Reshaping a nanobody's grip on a PqqD-family chaperone

The target is a PqqD-family peptide modification chaperone from Rubrobacter tropicus, and the binder is a nanobody, a single antibody domain that usually makes contact through three loops called CDR1, CDR2 and CDR3.

Target sequence: MRKTASMDSAVVAAEDQVFSDIGGEVAILDLKGGTYYGLDAVGVRIWNLVQRPRKIVEVRDELLAEYEVDAKRCERDLLDFISALESEGLVEVTHP

Starting nanobody: QVKLQESGGGLVQPGESLTLSCAVSVRNLGDYPAGWYRQAPGKQREMVASILTPYLTRYLDSVKGRFTVSRDNTKNTVKLQMNSLKPEDTAIYYCNAYNPREPDLVQYWGQGTQVTVSS

The predicted pose of the binder on its target:
Amino acid sequence: MRKTASMDSAVVAAEDQVFSDIGGEVAILDLKGGTYYGLDAVGVRIWNLVQRPRKIVEVRDELLAEYEVDAKRCERDLLDFISALESEGLVEVTHP
Amino acid sequence: QVKLQESGGGLVQPGESLTLSCAVSVRNLGDYPAGWYRQAPGKQREMVASILTPYLTRYLDSVKGRFTVSRDNTKNTVKLQMNSLKPEDTAIYYCNAYNPREPDLVQYWGQGTQVTVSS
Repeated sequence: MRKTASMDSAVVAAEDQVFSDIGGEVAILDLKGGTYYGLDAVGVRIWNLVQRPRKIVEVRDELLAEYEVDAKRCERDLLDFISALESEGLVEVTHP
Repeated sequence: QVKLQESGGGLVQPGESLTLSCAVSVRNLGDYPAGWYRQAPGKQREMVASILTPYLTRYLDSVKGRFTVSRDNTKNTVKLQMNSLKPEDTAIYYCNAYNPREPDLVQYWGQGTQVTVSS
């Protein structure tokens, strides 16, 4: 049974990825699948924050402190990003 | 109801570049995951590059560092910059999009544009 991530959910990067910088964007190589992912600057910031377990609300608060963005949009984009990473197997999400 | 129209394909020499463009008939393309697939004769259609969220893109390993997918939300277009083209890149390239808010995640496809890299 699978729950939808929320601000109280915790997230952490999954193991077994290689992380490198190429041509002005950062790439994650999924060694298991041979798939390559690109992150923009905000994506990189989030990725670095979740190298240790974090509540999604904590990640949101860090982004709102660093970027001039609307809070509602930040939450939506953050949840969409975490969900995409989870679907690709790049993070693990733990629900309360 | 959602229509996608690719352009920019053609015949090129190895090492050359092409830019593919895809016009998407939606109000806000930024709300849609969108990207490019390709299919060579006798092969299965494969994902080449996909914008999964505003922060995350996914690429086929063999195009790493050579292809870049991008989105122009003002013009509702998705572009694929293809550099250092190889004969192995020869295929029909298809634009793809879907609305993640729709319950069945219906996939929308263009008609395709041919890219041929001479051998």

Residue numbers simply count along each chain, not by an antibody numbering scheme. The structures and the changes in binding described here are all computed; none has been measured.

The target site joins a strand edge (G34 to L39) and the neighboring D40 to helical residues that mix greasy and charged side chains: V42, G43, I46, R76, D77, D80, F81, A84, L85 and E88. In the starting model, the binder's CDR2 does most of the work. Its L56 sits among target Y37, F81, A84 and L85, while the backbones of Y55, T57 and Y59 hydrogen-bond to the target's D40, G38 and Y36. Charged pairs surround this core: binder D31 with target R76, R58 with E88, and R101 with D80. Each design below changes the best one so far, called the parent.

1. Basically, L56V is predicted to push binding sharply downward, so the parent stays. L56, in CDR2, rests against the target's Y37, F81, A84 and L85. With valine there, the model no longer places the residue with confidence, so its new contacts can't be read. Valine is still greasy but shorter, and probably fills this pocket less well.

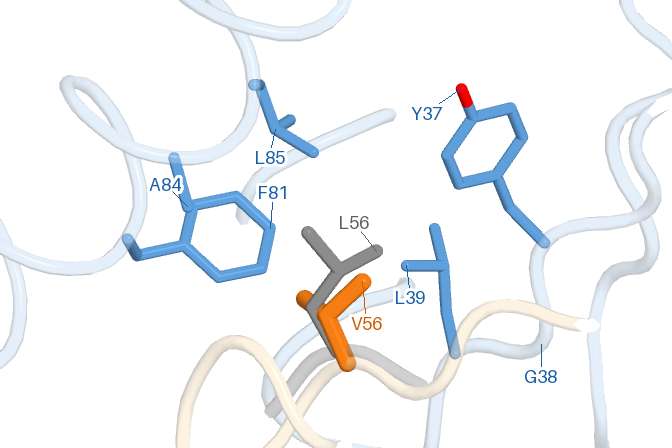
Close-up of L56V, with the old side chain in gray, the new one in orange and target residues Y37, G38, L39, F81, A84 and L85 in blue. Dashes in these pictures mark polar contacts in a single prediction; some don't hold up in repeat predictions, and the text doesn't count them.

2. Under Y55F, predicted affinity for the target holds steady, and the parent is kept. Y55 is the CDR2 residue next to L56. Its backbone hydrogen-bonds to the backbone of target D40, and its ring lies against D40, V42, G43, I46, D77 and F81. Phenylalanine keeps every one of these contacts. The only thing removed is the tyrosine's hydroxyl, which seems to matter little here.

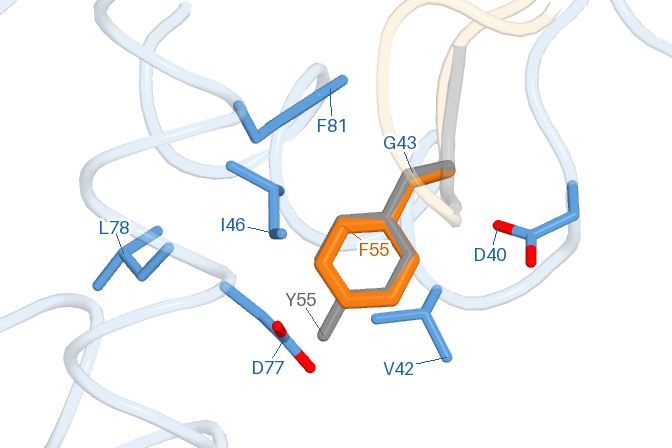
Close-up of Y55F beside target residues D40, V42, G43, I46, D77, L78 and F81.

3. If P54K is introduced into the binder, binding to the target is predicted to improve, and this design becomes the new parent. P54 sits in CDR2 and makes only slight contact with target D40. The lysine reaches D77 instead, lying against it and forming a salt bridge. It also comes near R73, a like charge, but the attraction to D77 probably outweighs that.

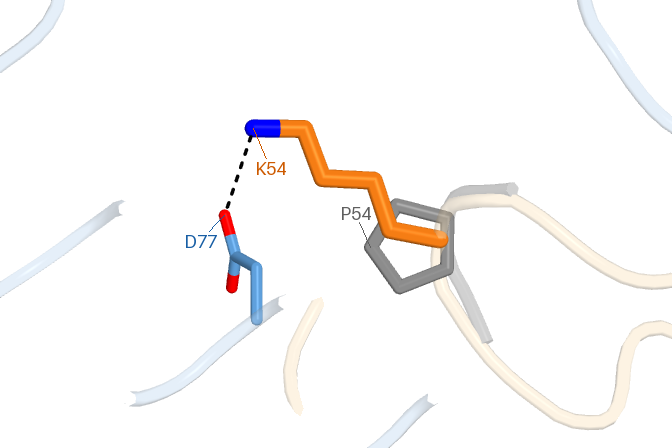
Close-up of P54K beside target residue D77.

4. Basically, L52F is predicted to push binding sharply downward, and the parent is unchanged. L52, at the start of the CDR2 contact stretch, rests on target E88. Phenylalanine still touches E88, but nearby T53 loses its contact with D80. That is a small change for so large a drop, and the contacts alone don't explain it.

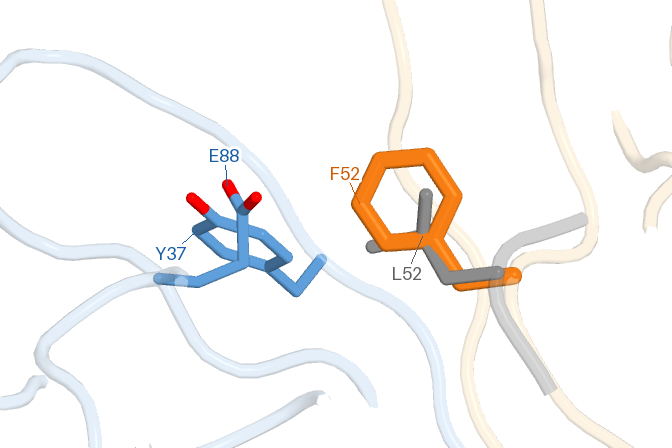
Close-up of L52F beside target residues Y37 and E88.

5. Under T53W, predicted affinity for the target goes down by a wide margin, and the parent remains. T53 is a small CDR2 residue resting on the target's D80 and F81. Tryptophan in its place has no confidently modelled position, so there are no new contacts to interpret. The likely problem is size: tryptophan is far bulkier than threonine.

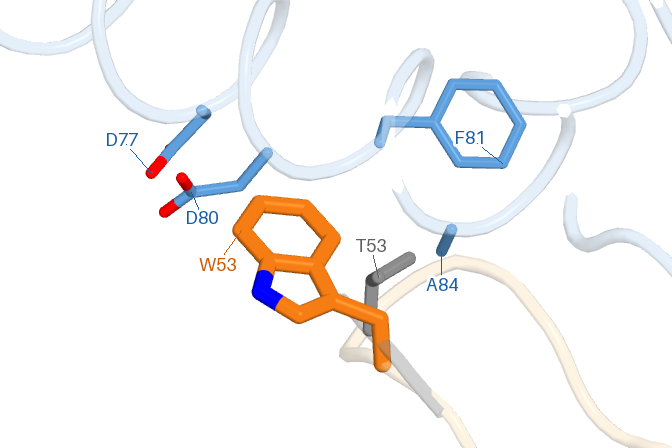
Close-up of T53W beside target residues D77, D80, F81 and A84.

6. If L52F + R58K is introduced into the binder, binding to the target is predicted to weaken greatly, and the parent stays. Both residues are in CDR2. F52 still touches target E88, and K58 keeps what R58 had: contact with T35 and Y37, plus the salt bridge with E88. Since L52F alone brings a similarly large drop, this pair says little about R58K itself.

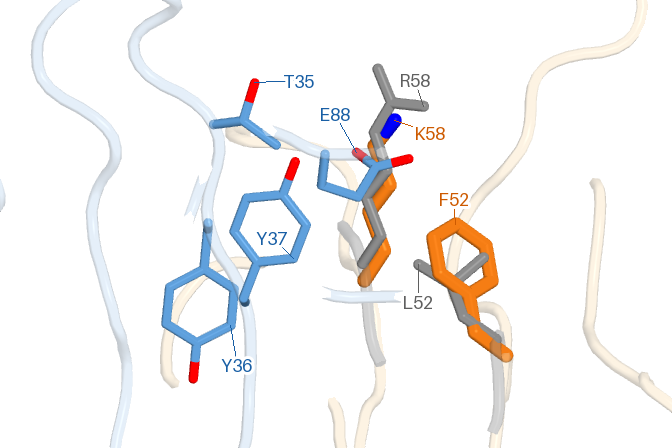
Close-up of L52F + R58K beside target residues T35, Y36, Y37 and E88.

7. Basically, Y55R + L105R is predicted to push binding upward, and the pair is carried forward into the new parent. In CDR2, R55 keeps the backbone hydrogen bond to D40 and gains a salt bridge with that residue. It gives up the tyrosine's contacts with I46 and D77, and T53 loses its contact with F81. In CDR3, residue 105 has no steady target contact before or after. A positive charge facing D40 may help, but the two mutations arrive together and their shares can't be separated.

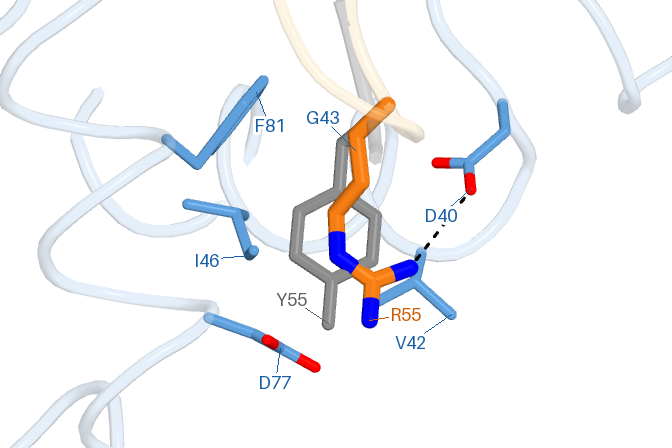
Close-up of Y55R, from the design Y55R + L105R, beside target residues D40, V42, G43, I46, D77 and F81.

8. Under P100M, predicted affinity for the target goes up, and the mutation joins the parent. P100 is in CDR3 and has no steady contact with the target. Methionine, with its longer, flexible side chain, rests on D80. In the same model, R55 adds a salt bridge with D77 to the one it has with D40. The gain probably reflects CDR3 taking a fuller part in the interface.

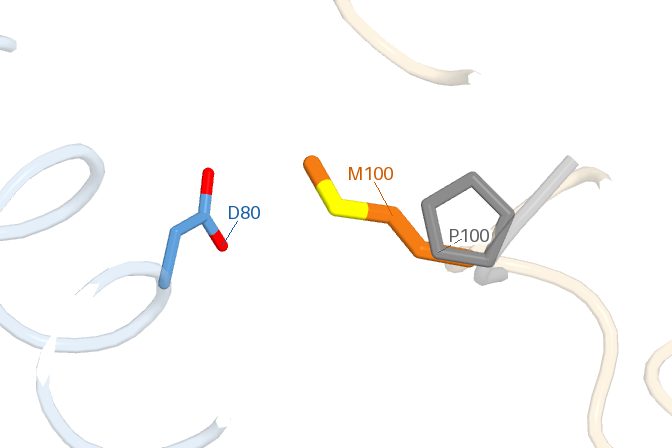
Close-up of P100M beside target residue D80.

9. If L52R is introduced into the binder, binding to the target is predicted to weaken, and the parent is kept. The arginine trades the leucine's contact with E88 for a salt bridge to the same residue. But R58 already forms a salt bridge with E88, and it now loses its packing there. A second positive charge at this spot is probably redundant.

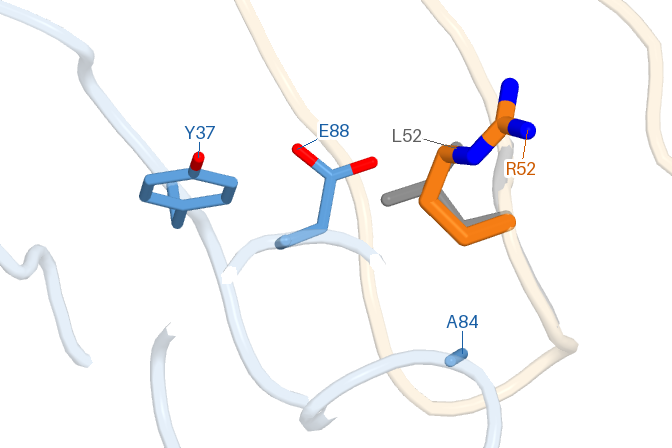
Close-up of L52R beside target residues Y37, A84 and E88.

10. Basically, L52Y + L56D is predicted to push binding sharply downward, so the parent stands. L52 normally rests on target E88, and L56 fills the pocket of Y37, F81, A84 and L85. Neither replacement gets a trustworthy position in the model. A charged aspartate is a poor match for a largely greasy pocket, though this pair can't show how much of the loss comes from Y52.

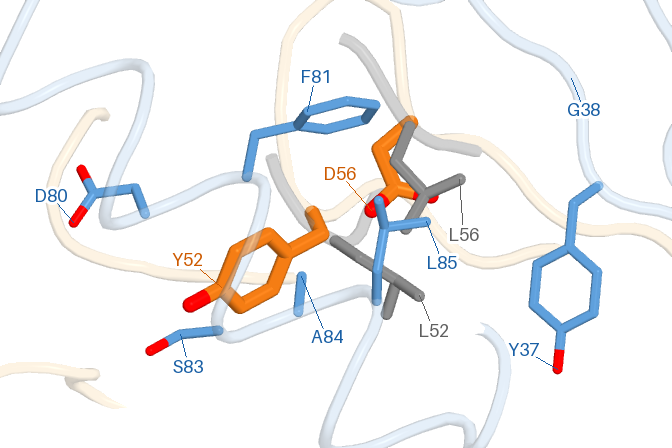
Close-up of L52Y + L56D, laid onto the earlier design's pose, beside target residues Y37, G38, D80, F81, S83, A84 and L85.

11. Under Y59R, predicted affinity for the target holds steady, and the parent is unchanged. Y59, at the far end of CDR2, hydrogen-bonds through its backbone to the backbone of target Y36. Arginine keeps that bond and adds side-chain contact with Y36, while T57's side chain loses its hydrogen bond to the backbone of G38. The gain and the loss may roughly cancel.

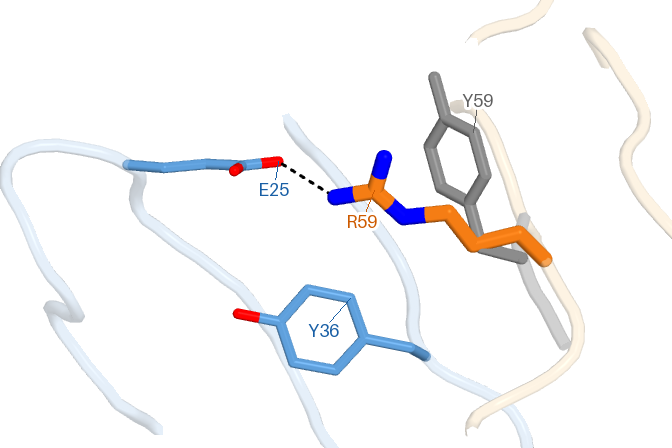
Close-up of Y59R beside target residues E25 and Y36.

12. If L56N is introduced into the binder, binding to the target is predicted to weaken greatly, and the parent stays. This mutation tests the central CDR2 leucine on its own. Asparagine is close to leucine in size but polar, and the model can't place it confidently against Y37, F81, A84 and L85. The pocket probably needs a greasy side chain.

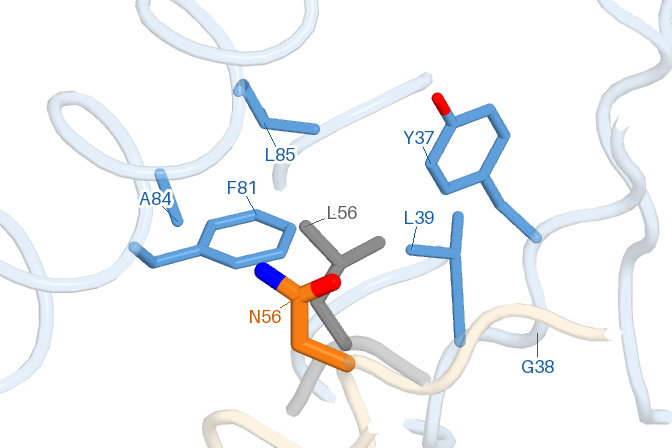
Close-up of L56N, laid onto the earlier design's pose, beside target residues Y37, G38, L39, F81, A84 and L85.

13. Basically, T57M is predicted to push binding nowhere, and the parent is kept. T57 meets target G38 twice: backbone to backbone, and through its own side chain to G38's backbone. Methionine can't make the second bond but keeps the first. The side-chain bond therefore looks dispensable.

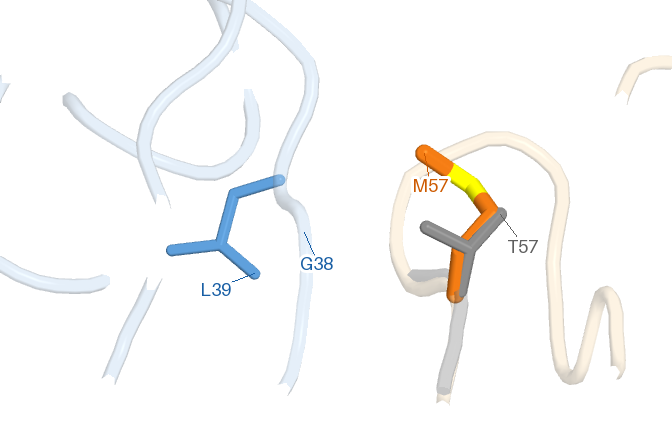
Close-up of T57M beside target residues G38 and L39.

14. Under K54G + L56Y, predicted affinity for the target goes down by a wide margin, and the parent remains. K54 holds D77 through a salt bridge, and glycine has no side chain to replace it. L56 gives way to a larger, aromatic tyrosine. Neither new residue is placed with confidence, and the design changes both anchors at once, so the blame can't be divided.

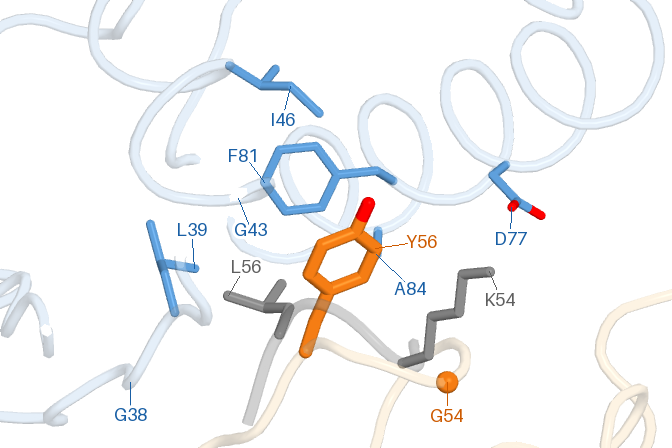
Close-up of K54G + L56Y beside target residues G38, L39, G43, I46, D77, F81 and A84.

15. If L56D + Y59T is introduced into the binder, binding to the target is predicted to weaken greatly, and the parent stays. The L56 pocket receives a charged residue, while Y59, with its backbone bond to Y36, becomes a small threonine. Both positions lose their confident placement. The buried charge is a likely contributor, but Y59T is never seen alone.

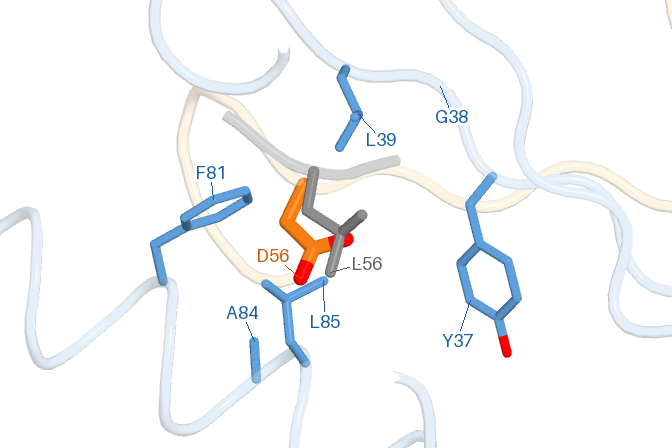
Close-up of L56D, from the design L56D + Y59T, laid onto the earlier design's pose, beside target residues Y37, G38, L39, F81, A84 and L85.

16. Basically, R55L is predicted to push binding nowhere, and the parent is unchanged. The leucine gives up the arginine's salt bridges with D40 and D77, and also the backbone hydrogen bond to D40. What remains is contact with V42 and F81. Greasy contact may make up for the lost charge, so the salt bridges at this position don't look essential.

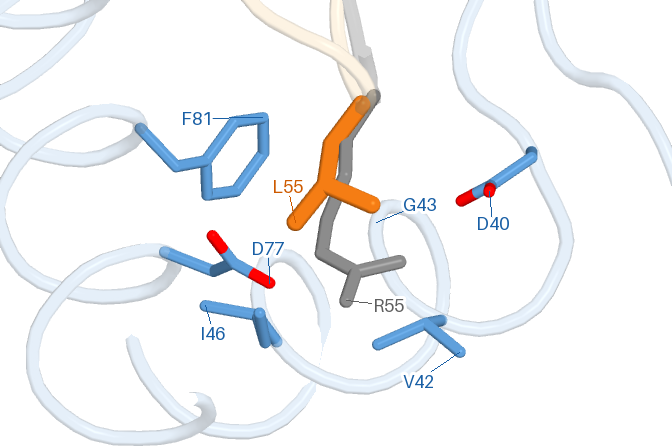
Close-up of R55L beside target residues D40, V42, G43, I46, D77 and F81.

17. Under R55W + L56I, predicted affinity for the target goes down, and the parent is kept. W55 holds the backbone bond to D40 and spreads over D40, V42, I46, D77, L78 and F81, but it has no salt bridges. I56 still touches Y37 and F81 and gains L39, yet loses A84 and L85. T57's side-chain bond to G38 also goes, though T57M loses it at no predicted cost. The poorer fit of I56 is a plausible cause, but the pair leaves this open.

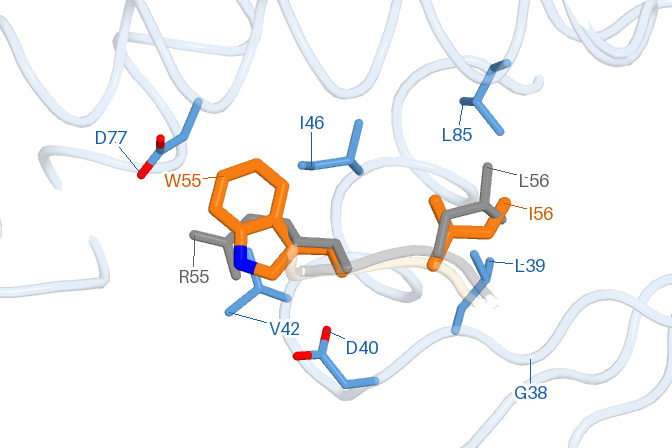
Close-up of R55W + L56I beside target residues G38, L39, D40, V42, I46, D77 and L85.

The best design carries P54K, Y55R, L105R and P100M, and is predicted to bind far better than the starting nanobody.

Final nanobody: QVKLQESGGGLVQPGESLTLSCAVSVRNLGDYPAGWYRQAPGKQREMVASILTKRLTRYLDSVKGRFTVSRDNTKNTVKLQMNSLKPEDTAIYYCNAYNMREPDRVQYWGQGTQVTVSS

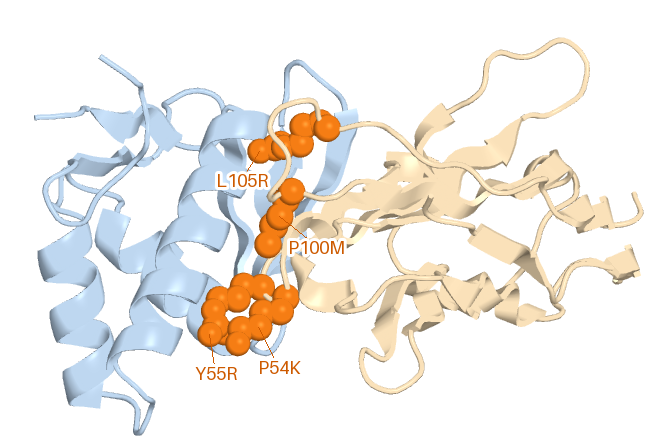
The whole final complex, with the target in pale blue, the binder in pale orange and the side chains that differ from the start as orange spheres.

What does this target want from a binder? Above all, the predictions favor leucine at position 56, set among target Y37, F81, A84 and L85. Every design that replaces it is predicted to do worse, whether the newcomer is shorter, polar, charged, aromatic or merely branched differently, although several of those designs carry a second mutation. Position 52, beside E88, also favors leucine: phenylalanine and arginine each cost binding on their own. Position 53 favors something small, judging by the one large residue tried there.

Around that core, the target's acidic residues reward reach. Lysine at 54 pairs with D77, and methionine at 100 brings CDR3 onto D80; each comes with a predicted gain when introduced alone. Position 55 is more forgiving. Tyrosine and phenylalanine look equivalent in the early design, as do arginine and leucine in the later one, so the benefit of Y55R + L105R can't be pinned on a salt bridge. Positions 57 and 59 tolerate the single changes tried, both of which keep the backbone bonds to the G38 and Y36 strand.

The predictions advise against disturbing the leucine pocket, crowding position 53, or adding a second positive charge at E88, where R58 already sits. R58 itself, like D31 and R101, has a sensible charged partner in the model, but no design here tests any of the three alone.